# Mutating a minibinder against a B30.2/SPRY domain

The target is a B30.2/SPRY domain-containing protein from Sauria, and the sequence used here may be a single domain of it. The binding site spans several strands and loops, mixing hydrophobic, polar and charged side chains.

Target sequence: LDTLPSELGTEWANPQVIISEDRKSARWDVTRTDVPHNPKRFKSSCCVLGCEGFTSGRHYWEVNVEDGGIWAIGVARGSVRRKIELKLTPEEGIWALQGDFGQYQALTSPVTALPLLCTPRRIRVFLDYERGEVEFFNADTKDSIFLFPSALFAGERIFPFFKVLLAQLTLDG

Starting binder, 69 residues: QHNFGPLPPKSQKRVASLQKQMAQKEREVYSALRKLYKSSSKKKRKQYRQKITRSNKQHNLLLFEMLDQ

Computed backbone of the complex, before any changes:
């Protein structure tokens, strides 16, 4: 069981996603227009992938999240579309938990509301590639928040996935 | 206002137009955010959250169109 990934990838991030120098934090900034061009960047979503993708095994990482703003954390297929009209759904190759100004949802199709009693501050994302499972835990209470039990990875490399809008996320190190 | 370089005049005019549209979408995001924080209505708060997402998506689409000029 690994504790990776430990860094966010800068070359695929949407231009509105500012990655810290240590590559552990992603924050949103509406005014950013000066990023290097990369055809793999997310274009219509404020998204970024972790640096390392997985093709086997069990992995986890922990993310510090905020009460406000809109954010999502989870995993994505390497083939996830980076262009316009990206819906954050399993059909698009994304399995994620979303916070939306203090409302929490699993990004199933249709979405599943998560009426959490304890506001999560640190969330563990757990990936089991062979079982096709993506699970989210409150890292402080150890309670399971949600499980995607039959994710179809389709033999692809699976990357940590992050979205920030009026928000900041920090990988716990 | 792509105020420099070798771009033809039509491209400079297009870039300036896109920049104005992007500024409008930015204003929409912050206007909706202010209304969200002032509202206690569950229905209105949901509408404002949706407006934030939609307007920011439109801003991103305009940004990439501008970068393709």
């Amino acid at each position: 069981l690994d504790t990776l990934p430990s860094e966010l990838g800068t070359e695929w991030a949407n231009p509105q996603v500012i990655i810290s120098e240590d590559r552990k934090s992603a924050r949103w900034d509406v005014t950013r227009t000066d990023v290097p061009h990369n055809p793999k960047r997310f274009k219509s979503s404020c998204c970024v992938l972790g640096c390392e993708g997985f093709t086997s095994g069990r992995h986890y990482w922990e993310v510090n999240v905020e009460d406000g703003g809109i954010w999502a954390i989870g995993v994505a297929r390497g083939s996830v579309r980076r262009k316009i009209e990206l819906k954050l759904t399993p059909e698009e190759g994304i399995w994620a938990l979303q916070g939306d100004f203090g409302q929490y949802q699993a990004l199933t199709s249709p979405v599943t509301a998560l009426p959490l009693l304890c506001t999560p501050r640190r969330i563990r994302v757990f990936l089991d590639y062979e079982r096709g499972e993506v699970e989210f835990f409150n890292a402080d209470t150890k309670d399971s928040i949600f499980l995607f039990p039959s994710a179809l990875f389709a033999g692809e490399r699976i990357f940590p996935f992050f979205k920030v809008l009026l928000a900041q996320l920090t990988l716990d190190g | 206002q792509h105020n420099f370089g070798p771009l033809p005049p039509k491209s400079q005019k297009r870039v300036a137009s896109l920049q104005k549209q992007m500024a409008q979408k930015e204003r929409e995001v912050y206007s909706a955010l202010r209304k969200l924080y002032k509202s206690s209505s569950k229905k209105k708060r949901k509408q404002y959250r949706q407006k934030i997402t939609r307007s920011n998506k439109q801003h991103n689409l305009l940004l990439f169109e501008m970068l393709d000029q």

The binder meets the target with two helices. On helix 1, E26, Y30, L33 and L36 cover target W28, V30, F101 and L166. Helix 2 runs along the site from R49, paired with target D100, to F64, against target P15 and K43.

All structures and binding changes here are computed predictions, not measurements. Each variant is made from the best design so far, the incumbent, and compared with it.

## Variant 1: E26F, L36I, F64Y

The binder is changed by E to F at position 26, L to I at 36 and F to Y at 64. Predicted binding is impaired. The original residues touch target V30, F101 and the P15/K43 pair, respectively. The variant cannot be placed reliably on the target, so the damaging mutation is unidentified.

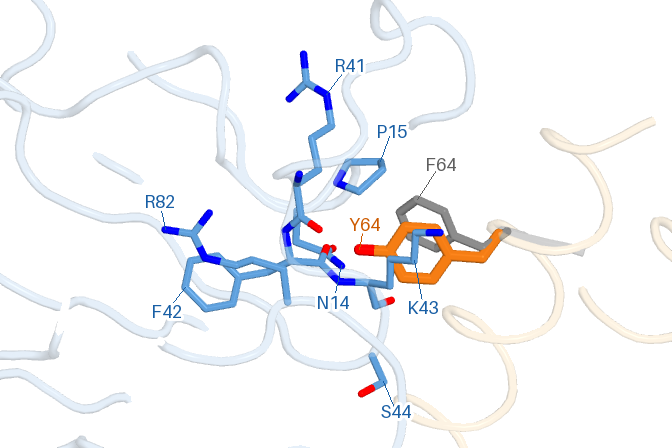
F64Y, overlaid on the incumbent's pose, with the old side chain gray, the new one orange and target residues including P15 and K43 blue. Dashes in these pictures mark polar contacts in a single prediction; the description keeps to bonds found in a majority of the models.

## Variant 2: L33D, K57T

Consider L to D at position 33 and K to T at 57. The pair hurts predicted binding. Binder L33 rests against target F101 and L166, while K57 forms a salt bridge with target E85. The new contacts are uncertain, but putting a carboxylate in a hydrophobic patch is probably costly.

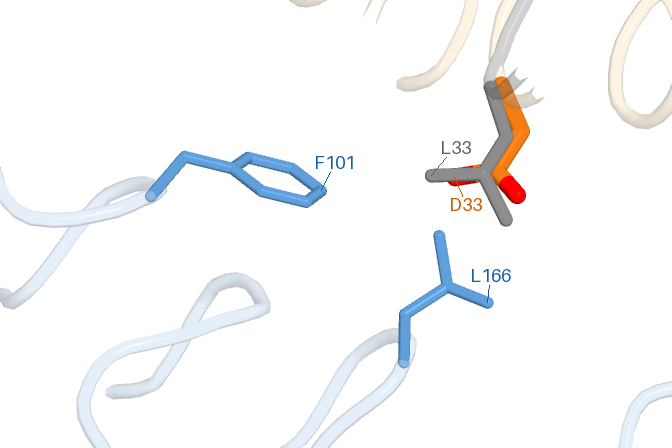
L33D, overlaid on the incumbent's pose beside target F101 and L166.

## Variant 3: L36R, R49K

With L to R at position 36 and R to K at 49, the modelled binder appears to bind less tightly. Both original residues touch target F101, and R49 also pairs with target D100. No dependable arrangement emerges. Lysine keeps the charge but lacks arginine's flat guanidinium group, which may matter here.

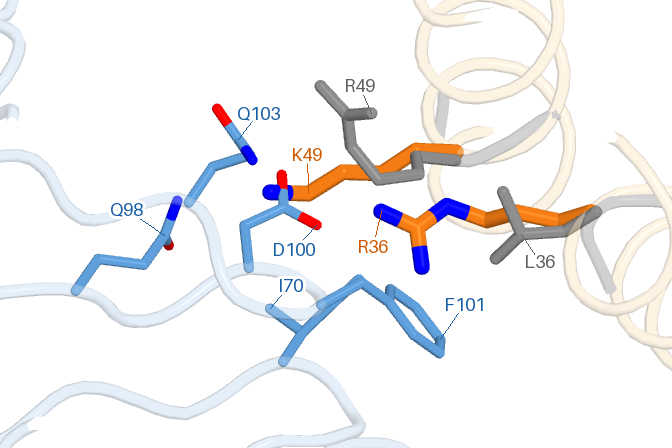
R49K and L36R, overlaid on the incumbent's pose near target D100 and F101.

## Variant 4: E26R, L33P, N56I

The predicted outcome of E to R at position 26, L to P at 33 and N to I at 56 is a loss of binding. The variant's placement is unresolved. Proline could distort helix 1, and isoleucine cannot supply the side-chain hydrogen bond from binder N56 to target Q16. The starting design remains the incumbent.

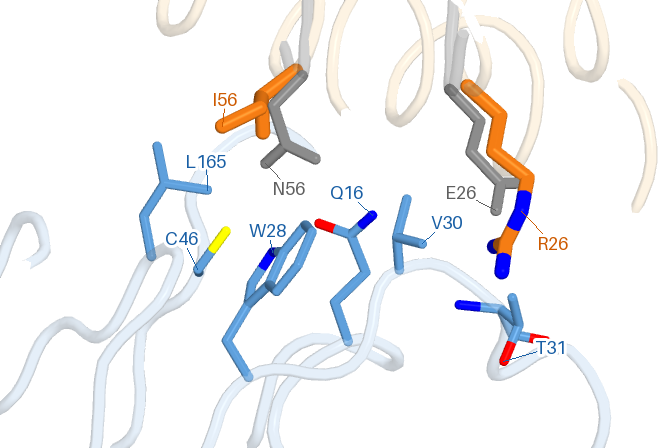
N56I and E26R, overlaid on the incumbent's pose near target Q16, W28 and V30.

## Variant 5: Y30F, K57E

If Y to F at position 30 and K to E at 57 are introduced, binding is expected to improve greatly. Binder F30 keeps tyrosine's packing against target W28 and V30, so the hydroxyl seems dispensable. Position 57 reverses its charge, trading a salt bridge with target E85 for a hydrogen bond to target S45. Binder H59 and L61 lose their packing against target V30 and I84. Neither mutation can be credited alone, and both enter the new incumbent.

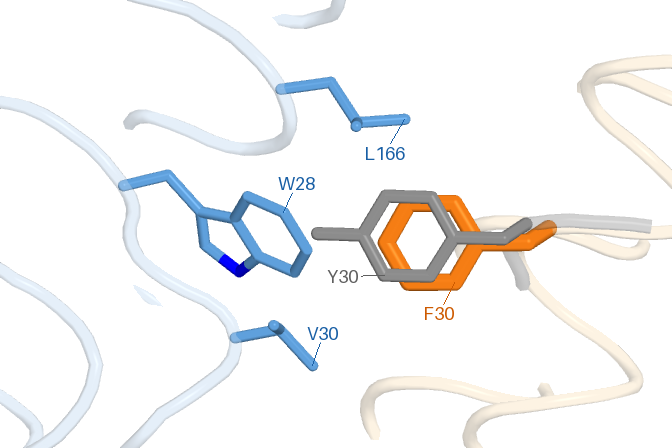
Y30F beside target W28, V30 and L166.

## Variant 6: M22Q, E26L, V29I

Helix 1 is changed by M to Q at position 22, E to L at 26 and V to I at 29. Severe impairment of predicted binding follows. Position 22 has no lasting target contact either way. Binder L26 only grazes target V30, which I29 now reaches. Binder F30 loses target W28, and L33 and I52 lose target F101, suggesting a shift away from the site's aromatic residues.

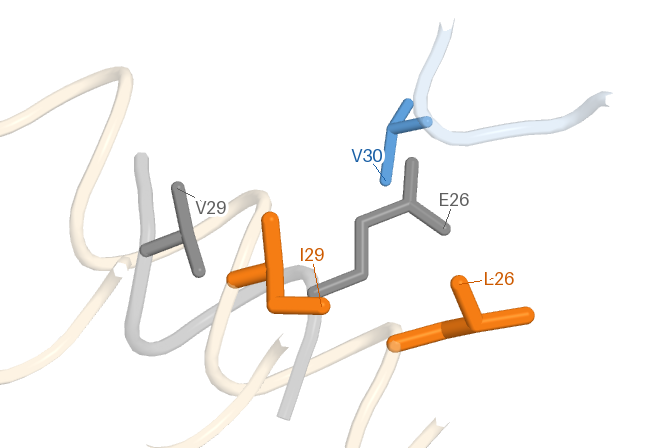
E26L and V29I beside target V30.

## Variant 7: E26D, N56L

Take E to D at position 26 and N to L at 56. Together they badly hurt predicted binding. In the incumbent, E26 touches target V30 and N56 hydrogen-bonds to target Q16. The variant has no trustworthy placement. Leucine's lack of a polar group is a plausible cause, although the shorter side chain at 26 may contribute.

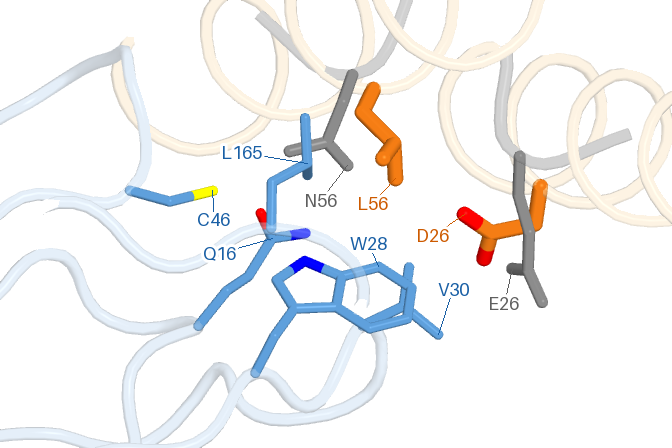
N56L and E26D with target Q16, W28, V30 and L165.

## Variant 8: S11R, H59G, F64V

With S to R at position 11, H to G at 59 and F to V at 64, the binder is predicted to bind more tightly. Position 11 makes no steady contact, position 59 stays marginal, and V64 keeps target K43 but loses P15. Elsewhere, binder M22 meets target R32, and E57 adds a backbone hydrogen bond to target S44 and packing against S45, while I52 loses target L166. Smaller side chains may let helix 2 settle differently. All three mutations are carried forward.

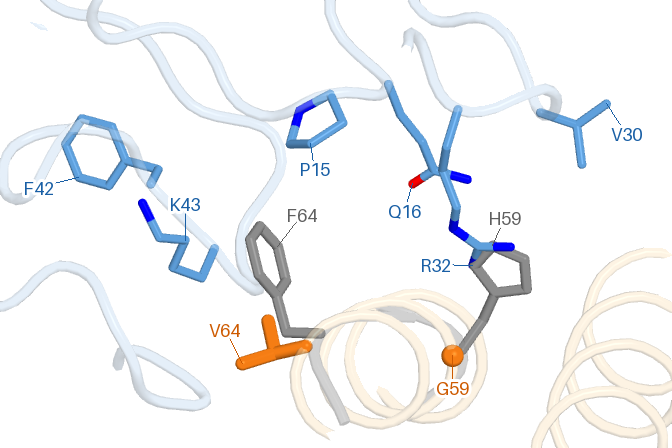
F64V and H59G near target P15, R32 and K43.

## Variant 9: L33P, L63D

The outcome of L to P at position 33 and L to D at 63 is a large loss of computed binding. The incumbent's L33 lies against target F101 and L166, and its L63 against target R32. The new contacts cannot be assigned. Aspartate might pair with arginine, but proline again threatens helix 1.

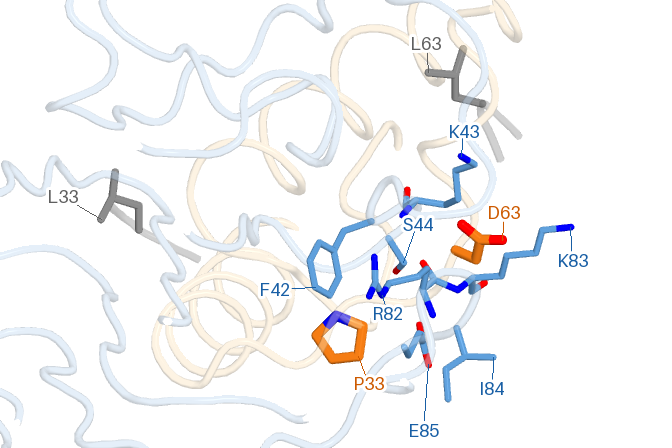
L63D and L33P, overlaid on the incumbent's pose, with target K43, S44 and R82 to E85.

## Variant 10: F30W, I52W

If F to W at position 30 and I to W at 52 are introduced, predicted binding weakens sharply. Binder F30 fits against target W28 and V30, and I52 against target F101 and L165. The variant finds no convincing fit, perhaps because one or both sites lack room for an indole ring.

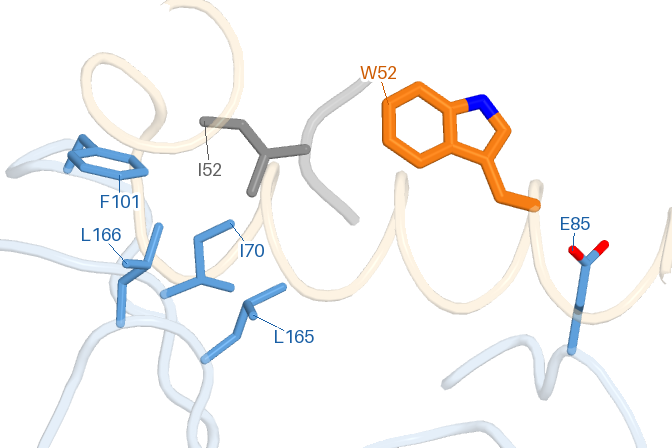
I52W, overlaid on the incumbent's pose near target F101, L165 and L166.

## Variant 11: E26D, V64F

The binder is changed by E to D at position 26 and V to F at 64. Predicted binding is enhanced. Binder D26 keeps target V30 and adds a salt bridge to R32, while the restored F64 regains target P15. Binder N60 gains a hydrogen bond to target N14 and packing against Q16, and M22 leaves target R32.

This variant becomes the incumbent. D26 also appears in variant 7, which points to N56L as the problem there, although the backgrounds differ.

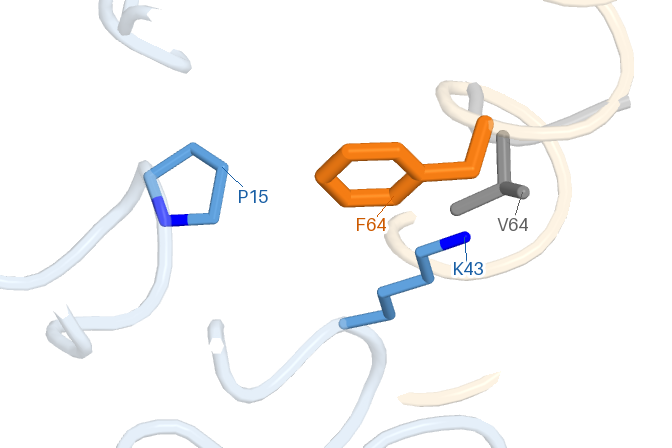
V64F beside target P15 and K43.

## Variant 12: R49K, N60D, L61W

Consider R to K at position 49, N to D at 60 and L to W at 61. They greatly hurt predicted binding. The incumbent's N60 hydrogen-bonds to target N14, Q16, R32 and the backbone of S44, and aspartate lacks its amide donor. With no reliable structure, disturbance of binder R49 at target D100, or of L61 at target K43 and S44, is also plausible.

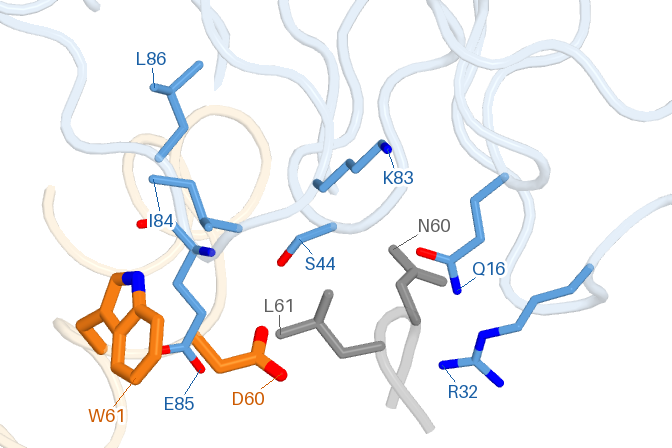
N60D and L61W, overlaid on the incumbent's pose near target Q16, R32, S44 and I84.

## Variant 13: D26E, N60A

With D to E at position 26 and N to A at 60, the modelled binder appears to bind far less tightly. Binder E26 still touches target V30 but loses the salt bridge to R32. A60 touches target S44 without any of asparagine's hydrogen bonds, and binder E57 loses its bonds to target S44 and S45. New contacts from binder I52 to target L166 and from N56 to target W28 apparently cannot compensate.

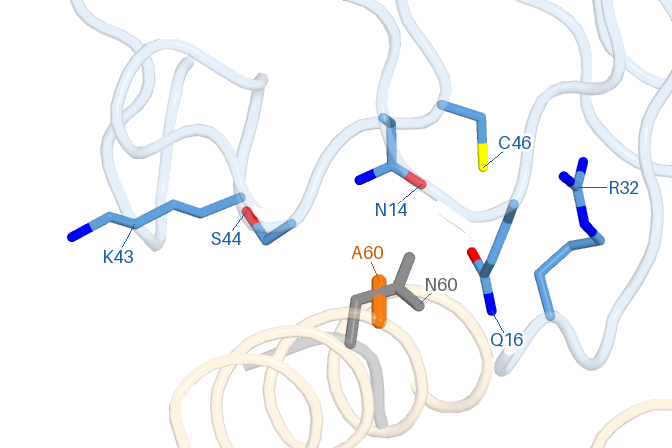
N60A among target N14, Q16, R32 and S44.

## Variant 14: D26I, I52L, E57H

The predicted outcome of D to I at position 26, I to L at 52 and E to H at 57 is a steep loss of binding. The mutations remove the carboxylates that pair with target R32 and K163, and reshape the side chain facing target F101 and L165. The resulting geometry is uncertain, and any of these changes could contribute.

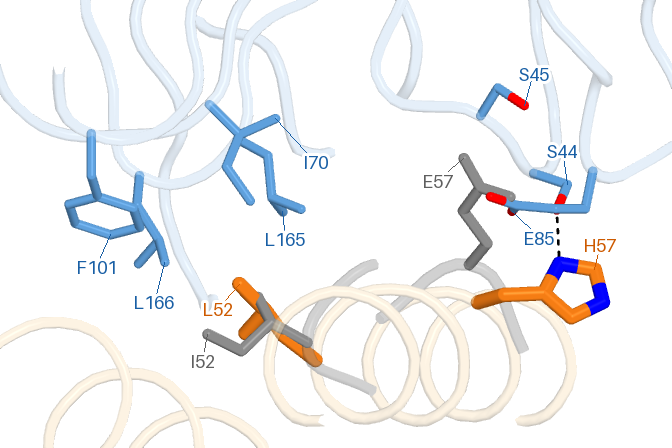
E57H and I52L with target S44, S45, F101 and L165.

## Variant 15: I52T, N60E

If I to T at position 52 and N to E at 60 are introduced, binding is expected to weaken greatly. No secure placement is found. Threonine offers less hydrophobic surface to target F101 and L165, while glutamate's length and charge probably fit poorly in the hydrogen-bond network of binder N60.

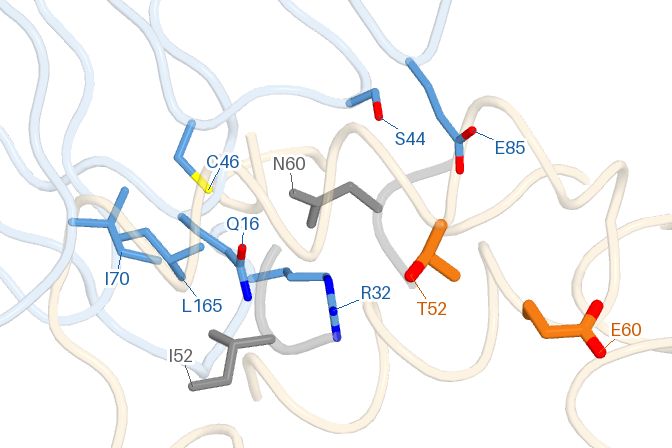
N60E and I52T, overlaid on the incumbent's pose near target Q16, R32, S44 and L165.

## Variant 16: H2M, D26L

The binder is changed by H to M at position 2 and D to L at 26. Predicted binding suffers. Binder H2, in a loop, touches target D34, whereas M2 makes no lasting contact. L26 retains packing against target V30 but cannot form the salt bridge to R32, suggesting that packing alone serves this position less well.

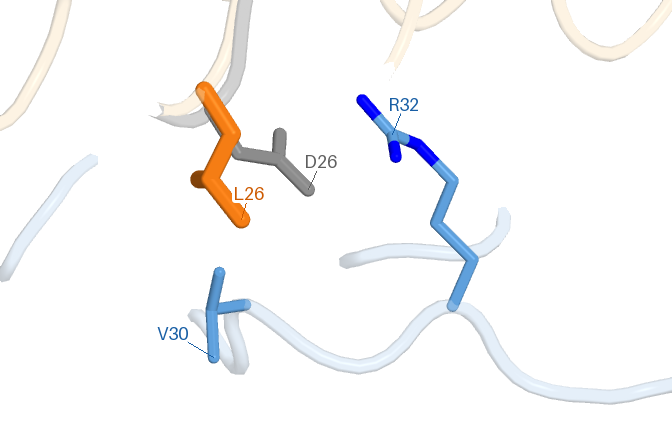
D26L beside target V30 and R32.

## The overall best design

Variant 11 ranks highest, with a confidently modelled interface and far better predicted binding than the start. It carries S11R, E26D, Y30F, K57E and H59G.

Final sequence: QHNFGPLPPKRQKRVASLQKQMAQKDREVFSALRKLYKSSSKKKRKQYRQKITRSNEQGNLLLFEMLDQ

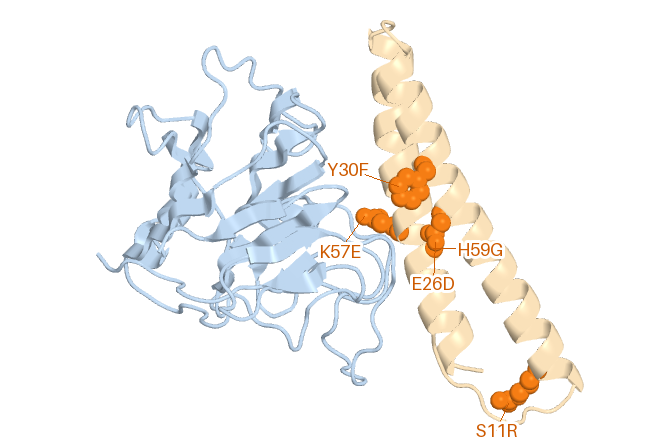
The final complex, with the target pale blue, the binder pale orange and side chains that differ from the start as orange spheres.

## What this target wants from a binder

Because every variant combines mutations, preferences at single positions are inferences. The predictions favor hydrophobic binder residues over the target's nonpolar surface: F30 against W28 and V30, and L33, L36 and I52 around F101, L165 and L166. Further along helix 2, L61, L63 and F64 cover target P15, R32, K43 and S44, although valine at 64 also appears in an improved variant.

Among polar contacts, the predictions favor asparagine at binder positions 56 and 60, hydrogen-bonding around target Q16. They also favor three charge pairs: binder D26 with target R32, binder R49 with target D100, and binder E57 with target K163, supported by hydrogen bonds to target S44 and S45.

They disfavor combinations that put proline or aspartate at 33, tryptophan at 30 and 52, or a hydrophobic residue at 26, and those that replace either asparagine. Even conservative mutations such as R49K and I52L occur only in variants predicted to bind worse, so similar chemistry is no assurance of a similar fit.